The target was a bacterial DUF3291 domain-containing protein, possibly a single domain of it.

Target sequence: MTDFHLAQINTARLLAPLEDPSMAEFVAGLSLMNALADRSPGFVWRLEGENGDGTIAAPTDPMRIYTLSVWESVEHLRAYAYQSEHLDYLRRRREWFVPHGHETALVLWWIPAGKRPTLRQGISRLGRLAAAGPTAEAFSFRQVFPSPRAATRESLPARPA

Starting minibinder, 88 residues: MTEEELKQELRLLVIEAVEGALDVDPNITPEQDDALFDEVMRHAAGMNAKELAAFADVLLEWSDENGGKDLTFDDVEEIKEEAMRLAQ

The two are predicted to dock like this:
């Protein structure tokens, strides 16, 4: 039987290059939030990027960044995102990022434990969520789907809250 | 799970819901964003588990039906009142 972990990618458009003084507190916060995640229950892995800070610029737009990580469960990720010091950092997002509006900026999906997603895979999952809405292959916190289980009877589909 | 643990999980859903509602407003200022977030959490602080669950649900429903509209203090009050009614 294969265990599954939760992958997440999110994206935002920077208001200024990371080197700009207006972004200094965002950049300083990257190491603090990564350290928090490292010691958070259920954290598995993140894509470090070329700068080693967990942010990856889009190939065609240096002002668009991604973060990509793997967690043992949706509940672990939700607690990190909203029940920790990360929430204070998240609340300040308008200081550093263009508002998302109606953009689909976060997607969740299940991967086999021990596997690592690529940036391309995460971007593809964002596109799938944006185009078709939540499915077992690409979803969000608004509608969570249970992990797949080979040969397992009866996992009930996730329901909207 | 204790009552306190259940309420904490439901507060996370309220936080997620209000963050989603605030994210869609391109014109909101940081001060308005903070004030609305704080108002939602002020209501949540006084709620039991059933009320919290309803509050998260009504916030999400509001966001789905009113995407592109600015969340206002009057909206938050109406959302809270509907949640309290549904939790009865």
């Amino acid at each position: 039987m294969t265990d599954f972990h939760l992958a997440q990618i999110n994206t935002a458009r920077l208001l200024a290059p990371l080197e700009d003084p207006s972004m200094a507190e965002f950049v300083a916060g990257l190491s603090l939030m990564n350290a928090l995640a490292d010691r958070s229950p259920g954290f598995v892995w993140r894509l470090e990027g070329e700068n080693g800070d967990g942010t990856i610029a889009a190939p065609t737009d240096p002002m668009r960044i991604y973060t990509l990580s793997v967690w043992e469960s949706v509940e672990h990720l939700r607690a990190y995102a909203y029940q920790s010091e990360h929430l204070d950092y998240l609340r300040r997002r308008r200081e550093w990022f263009v508002p998302h509006g109606h953009e689909t900026a976060l997607v969740l999906w299940w991967i086999p434990a021990g596997k690592r997603p690529t940036l391309r895979q995460g971007i593809s999952r964002l596109g799938r969520l944006a185009a078709a809405g939540p499915t077992a292959e690409a979803f969000s916190f608004r509608q969570v789907f249970p992990s797949p289980r080979a040969a397992t009877r009866e996992s009930l589909p996730a329901r909207p809250a | 799970m204790t009552e306190e643990e259940l309420k904490q999980e439901l507060r996370l859903l309220v936080i997620e819901a209000v963050e989603g509602a605030l994210d869609v407003d391109p014109n909101i200022t940081p001060e308005q964003d903070d004030a609305l977030f704080d108002e939602v959490m002020r209501h949540a602080a006084g709620m039991n588990a059933k009320e919290l669950a309803a509050f998260a649900d009504v916030l999400l429903e509001w966001s789905d039906e009113n995407g592109g509209k600015d969340l206002t203090f009057d909206d938050v009050e109406e959302i809270k009142e509907e949640a309290m009614r549904l939790a009865q």

The target's site combined a helical surface, bearing Y82, Q83, L87 and L90 among the arginines R78, R91, R93 and R94, with the loop residues H100, G101, H102, F141 and R142. The binder met it mainly through helix 1, supported by helices 2 and 3 and nearby loops. All structures and binding outcomes here were computed, not measured. Each mutant was compared with the parent sequence, meaning the best design up to that point.

## E19F

With E19F, the binder's predicted affinity rose sharply. The glutamate in helix 1 had formed salt bridges with target R91 and R93. Phenylalanine lay against both arginines and also reached target Y82, L87 and L90, suggesting that covering this hydrophobic patch was worth more than pairing charges there. Elsewhere, binder E9 gained a salt bridge to target R78, and binder D33 exchanged target R91 for R93. The mutation was carried forward.

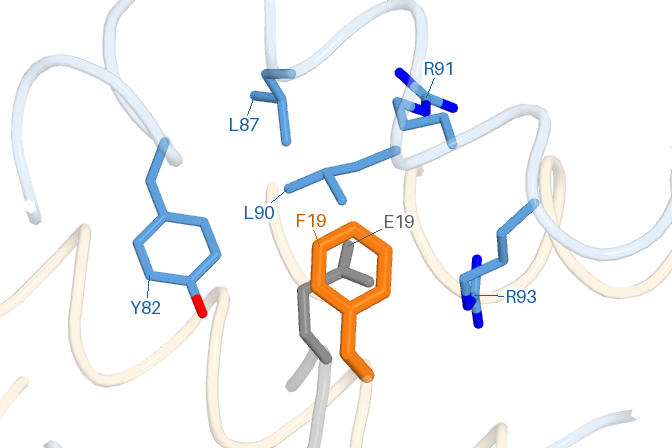
E19F, with the old side chain in gray, the new one in orange, and target Y82, L87, L90, R91 and R93 in blue. Dashes in these pictures mark polar contacts in a single prediction; the text counts only contacts that most of the models share.

## P30D/F37T

The P30D/F37T mutant was expected to bind far more weakly than the parent sequence and was dropped. In helix 2, a proline that had grazed target R94 became an aspartate near the like charge of target E95. Binder T37 still touched target R91, but with a much smaller side chain. Repulsion, lost aromatic bulk or both could have been responsible.

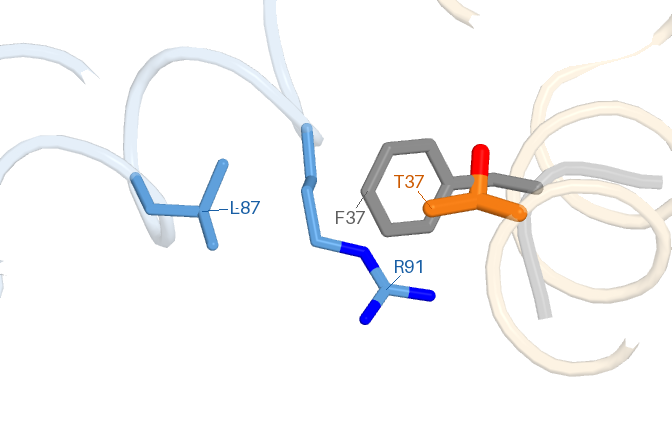
F37T beside target L87 and R91.

## E9D

Our calculations indicated that E9D was roughly neutral toward complex formation, and it was not kept. The shorter acid in helix 1 lost the salt bridge to target R78 and found no lasting partner, so that bridge apparently contributed little.

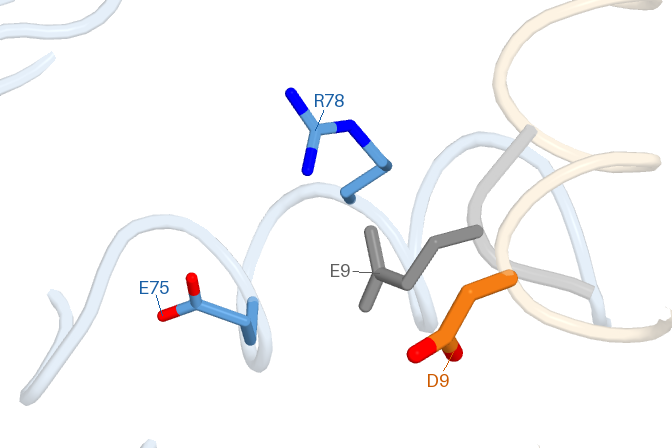
E9D with target E75 and R78.

## D38L

When D38L was introduced, predicted binding held steady, and the parent sequence stayed as it was. The aspartate in helix 2 had formed a salt bridge with target R91, which leucine only brushed. Binder D34 lost a backbone hydrogen bond to target R91, while binder I28 gained one to target R94. The charge at position 38 seemed dispensable.

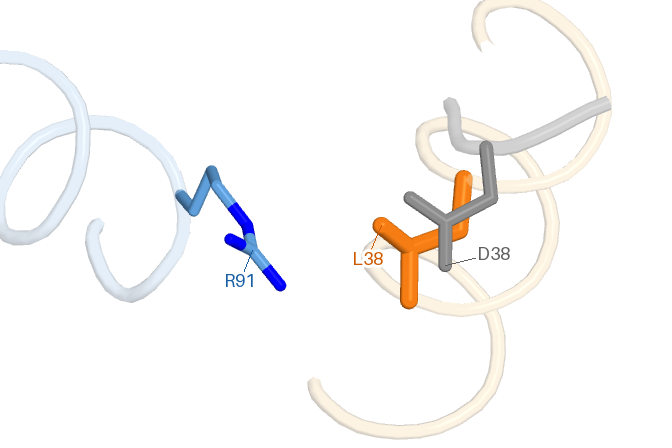
D38L next to target R91.

## Q8S

Once Q8S was in place, the modelled interaction persisted essentially unaltered. The glutamine in helix 1 had rested against target Q83, and serine hydrogen-bonded to it instead. The exchange appeared to be an even one, and the mutation was not retained.

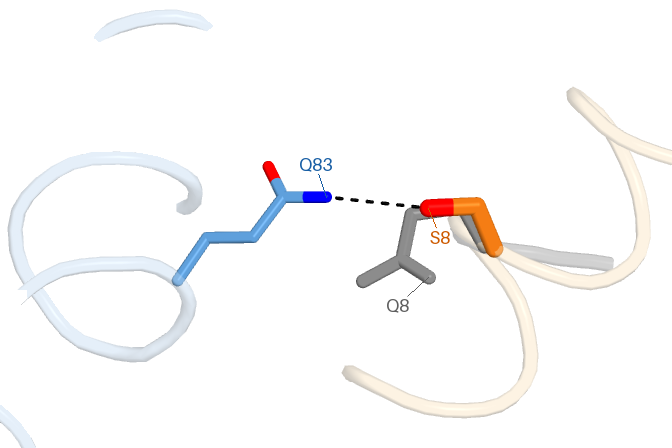
Q8S with target Q83.

## L22V

With L22V, the binder's computed affinity fell, so leucine stayed. Both residues made a backbone hydrogen bond to target R94, and binder D23 even gained a salt bridge to that arginine, so the contacts did not explain the loss. One possibility is that beta-branched valine suited helix 1 less well.

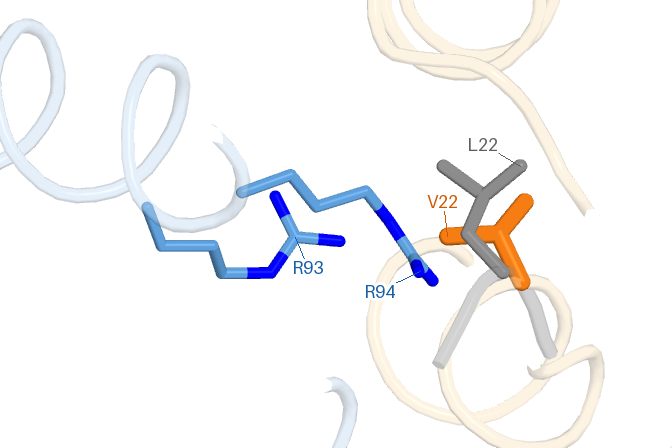
L22V near target R93 and R94.

## E16D

The E16D mutant was expected to bind more tightly than the parent sequence and was carried forward. The glutamate in helix 1 had lain against target Y82 and F141. Aspartate preserved both contacts and added a hydrogen bond to Y82, probably because the shorter side chain placed its carboxylate better for the tyrosine hydroxyl.

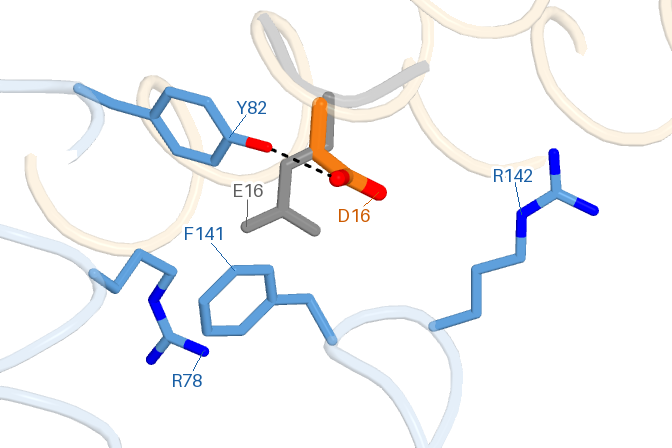
E16D among target R78, Y82, F141 and R142.

## V24R

The calculations indicated that V24R neither favored nor disfavored the complex, and it was set aside. The valine at the end of helix 1 had touched target H102, and arginine touched G101 as well. The wider contact brought no evident benefit, suggesting a tolerant position.

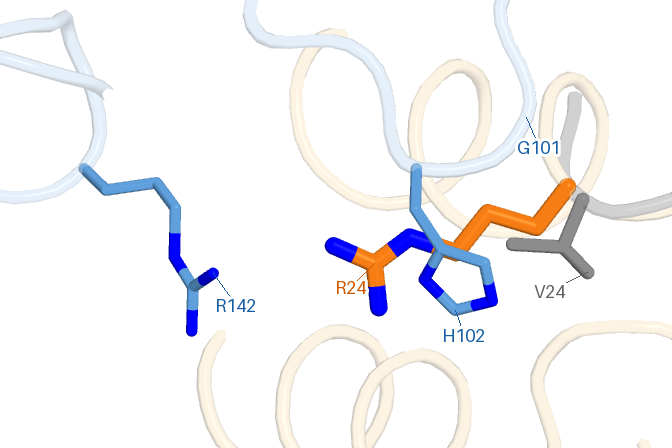
V24R with target G101, H102 and R142.

## F19Y

Introducing F19Y gave looser predicted binding, and phenylalanine was retained. Tyrosine still met target L87, L90 and R93 but lost Y82 and R91, and binder D34 lost its backbone hydrogen bond to target R91. The added hydroxyl may have been hard to accommodate in the hydrophobic patch, shifting the ring.

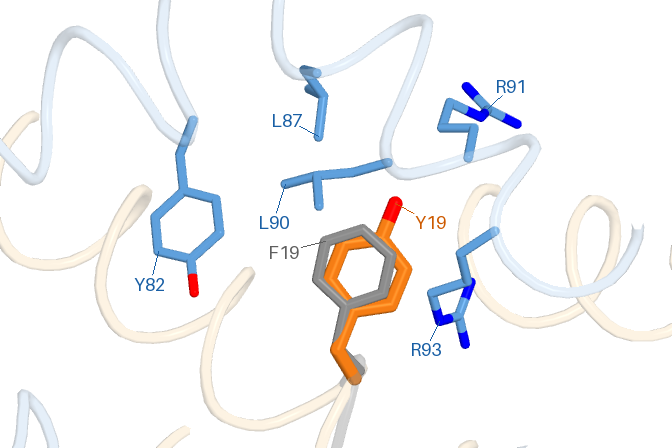
F19Y among target Y82, L87, L90, R91 and R93.

## D23L

Once D23L was introduced, the modelled interaction weakened greatly, and the mutant was discarded. The aspartate in helix 1 had made a salt bridge with target R93 and a main-chain hydrogen bond with target G101. Leucine kept the hydrogen bond and leaned on target R93 and H100, but nonpolar contact apparently could not replace the charge pair.

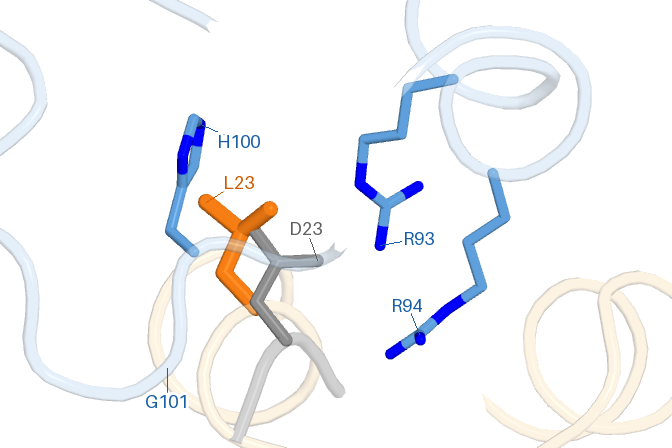
D23L with target R93, R94, H100 and G101.

## D25S

When the binder carried D25S, its predicted affinity rose, and the mutation joined the parent sequence. This loop position made a backbone hydrogen bond to target R94 both before and after. The changes lay elsewhere: binder V24 reached target G101, binder P30 replaced D33 in packing against target R94, and binder N66 gained a backbone hydrogen bond to target H102. Serine may have acted indirectly, by letting the loop settle differently.

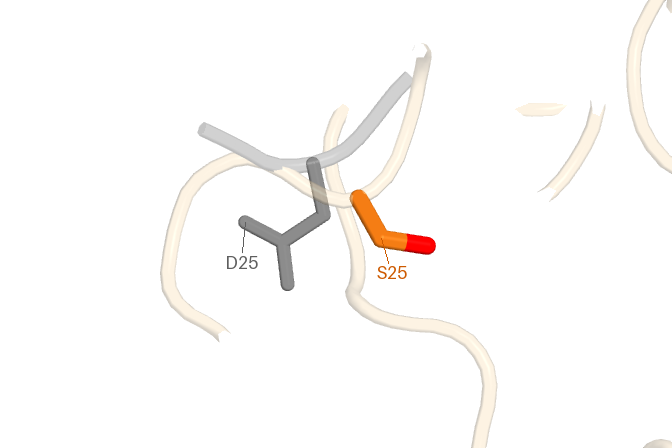
D25S, with no target residue close enough to be drawn.

## F19W/S63Q

The F19W/S63Q mutant was expected to bind much more weakly than the parent sequence and was dropped. Tryptophan touched the same target residues as phenylalanine, while in helix 3, position 63 traded a faint contact with target H102 for a hydrogen bond to R142. However, binder L13 lost its packing against target R78, as did binder D16 against target Y82 and F141. The larger ring may have displaced helix 1, although neither mutation was tested alone.

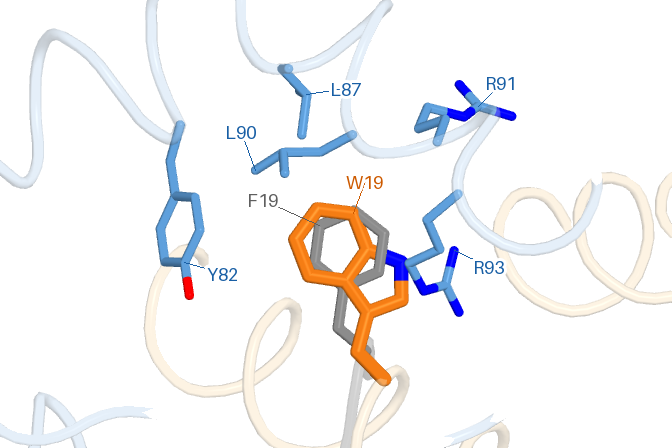
F19W among target Y82, L87, L90, R91 and R93.

## I28V/L60Y

Our calculations indicated that I28V/L60Y favored complex formation, and both mutations were carried forward. In the binder's loop, valine kept isoleucine's contact with target R94 and added a backbone hydrogen bond to it. In helix 3, tyrosine lay against target R142 as leucine had. Binder D33 replaced P30 in packing against target R94, and binder L13 lost target R78. A better-seated loop or an aromatic ring beside arginine could have helped, but the two effects were not separated.

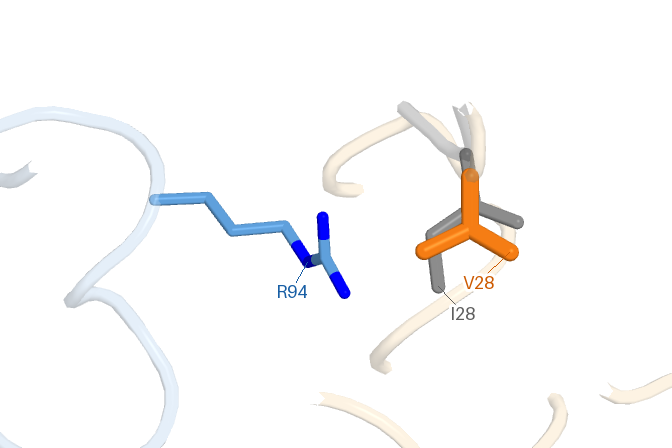
I28V beside target R94.

## L12I/D16E

Introducing L12I/D16E into helix 1 loosened predicted binding, and neither mutation was kept. Isoleucine held on to target Y82 and Q83 but lost R78. Glutamate gained a salt bridge to R78 but gave up the hydrogen bond to Y82. Binder Q8, E9 and F37 also lost contacts with target Q83, R78 and L87, respectively. The result agreed with the earlier preference for aspartate at position 16, though L12I may have contributed.

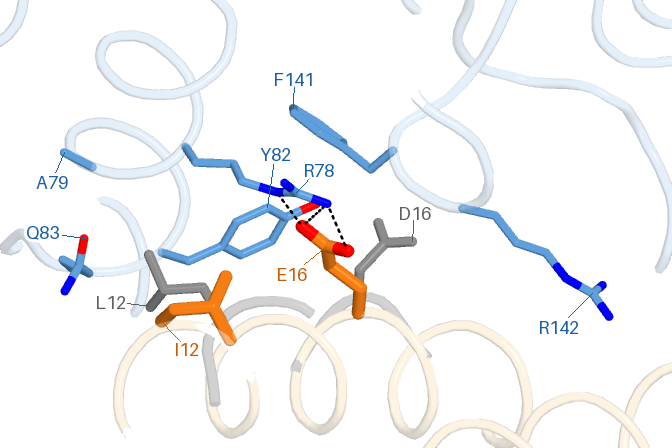
L12I/D16E with target R78, A79, Y82, Q83, F141 and R142.

## D33E

Once D33E was made, the computed interaction remained about as strong, and aspartate stayed. Either acid in helix 2 formed salt bridges with target R93 and R94, suggesting that length mattered little here. Binder V28 lost its contacts with target R94, while binder L13 reached target F141.

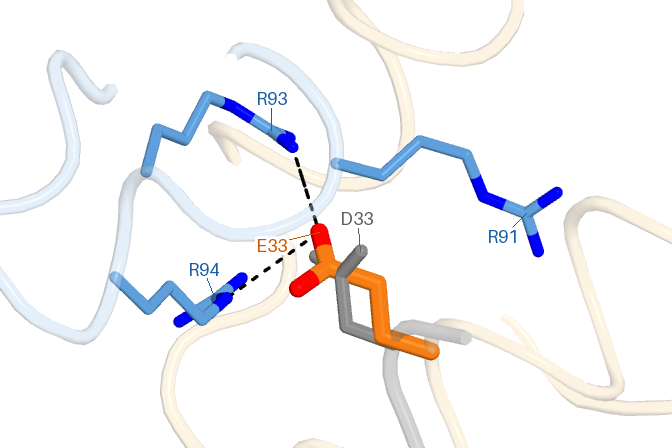
D33E near target R91, R93 and R94.

## D38F

With D38F, the binder's predicted affinity held steady, and the mutation was not adopted. Phenylalanine rested against target R91 in place of the salt bridge, while binder F19 lost its contact with that arginine and binder D34 its backbone hydrogen bond to it. As with leucine, removing this charge seemed to carry little net cost.

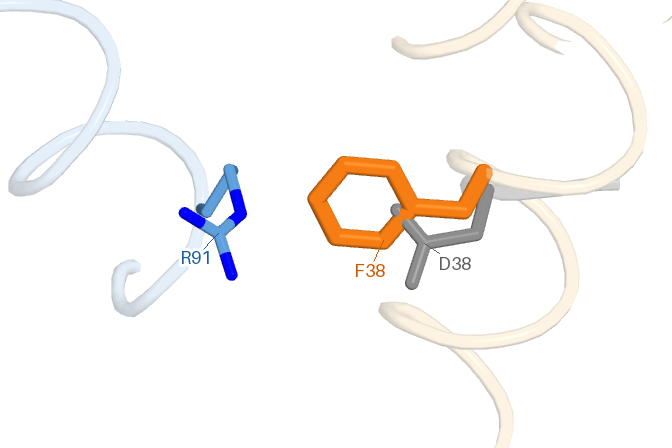
D38F next to target R91.

## What the predictions favored

The best design carried E16D/E19F/D25S/I28V/L60Y and was predicted to bind far better than the starting sequence, with a confidently modelled interface.

Final sequence: MTEEELKQELRLLVIDAVFGALDVSPNVTPEQDDALFDEVMRHAAGMNAKELAAFADVLYEWSDENGGKDLTFDDVEEIKEEAMRLAQ

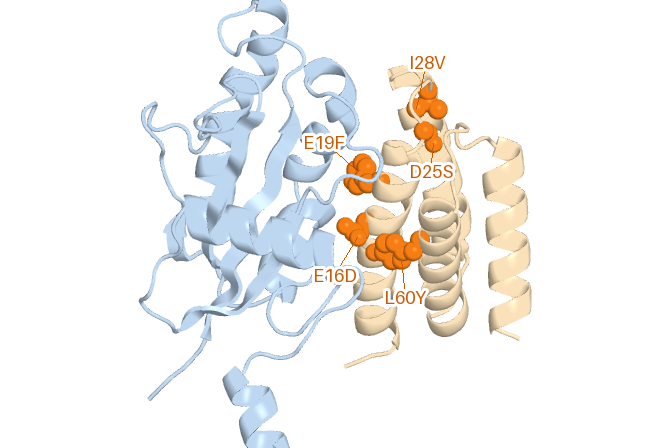
The final complex, with the target in pale blue, the binder in pale orange and the side chains that differ from the start as orange spheres.

The predictions favored a hydrophobic center ringed by acids facing the target's arginines. Binder position 19 did best as phenylalanine, covering target Y82, L87 and L90, with binder L12, I15 and F37 packed nearby. Aspartate was preferred at binder position 16, hydrogen-bonding to target Y82, and at 23, pairing with target R93, while either acid served at 33. Toward the edge, the binder did better with leucine at 22, serine at 25, and V28 together with Y60. Positions 8, 9, 24 and 38 tolerated the substitutions tried without gaining from them.

The predictions argued against glutamate or tyrosine at binder position 19, valine at 22 and, strongly, leucine in place of the acid at 23. They also disfavored P30D/F37T, F19W/S63Q and L12I/D16E as pairs, which suggested caution about placing an acid near target E95, shrinking binder F37 or enlarging the ring at position 19.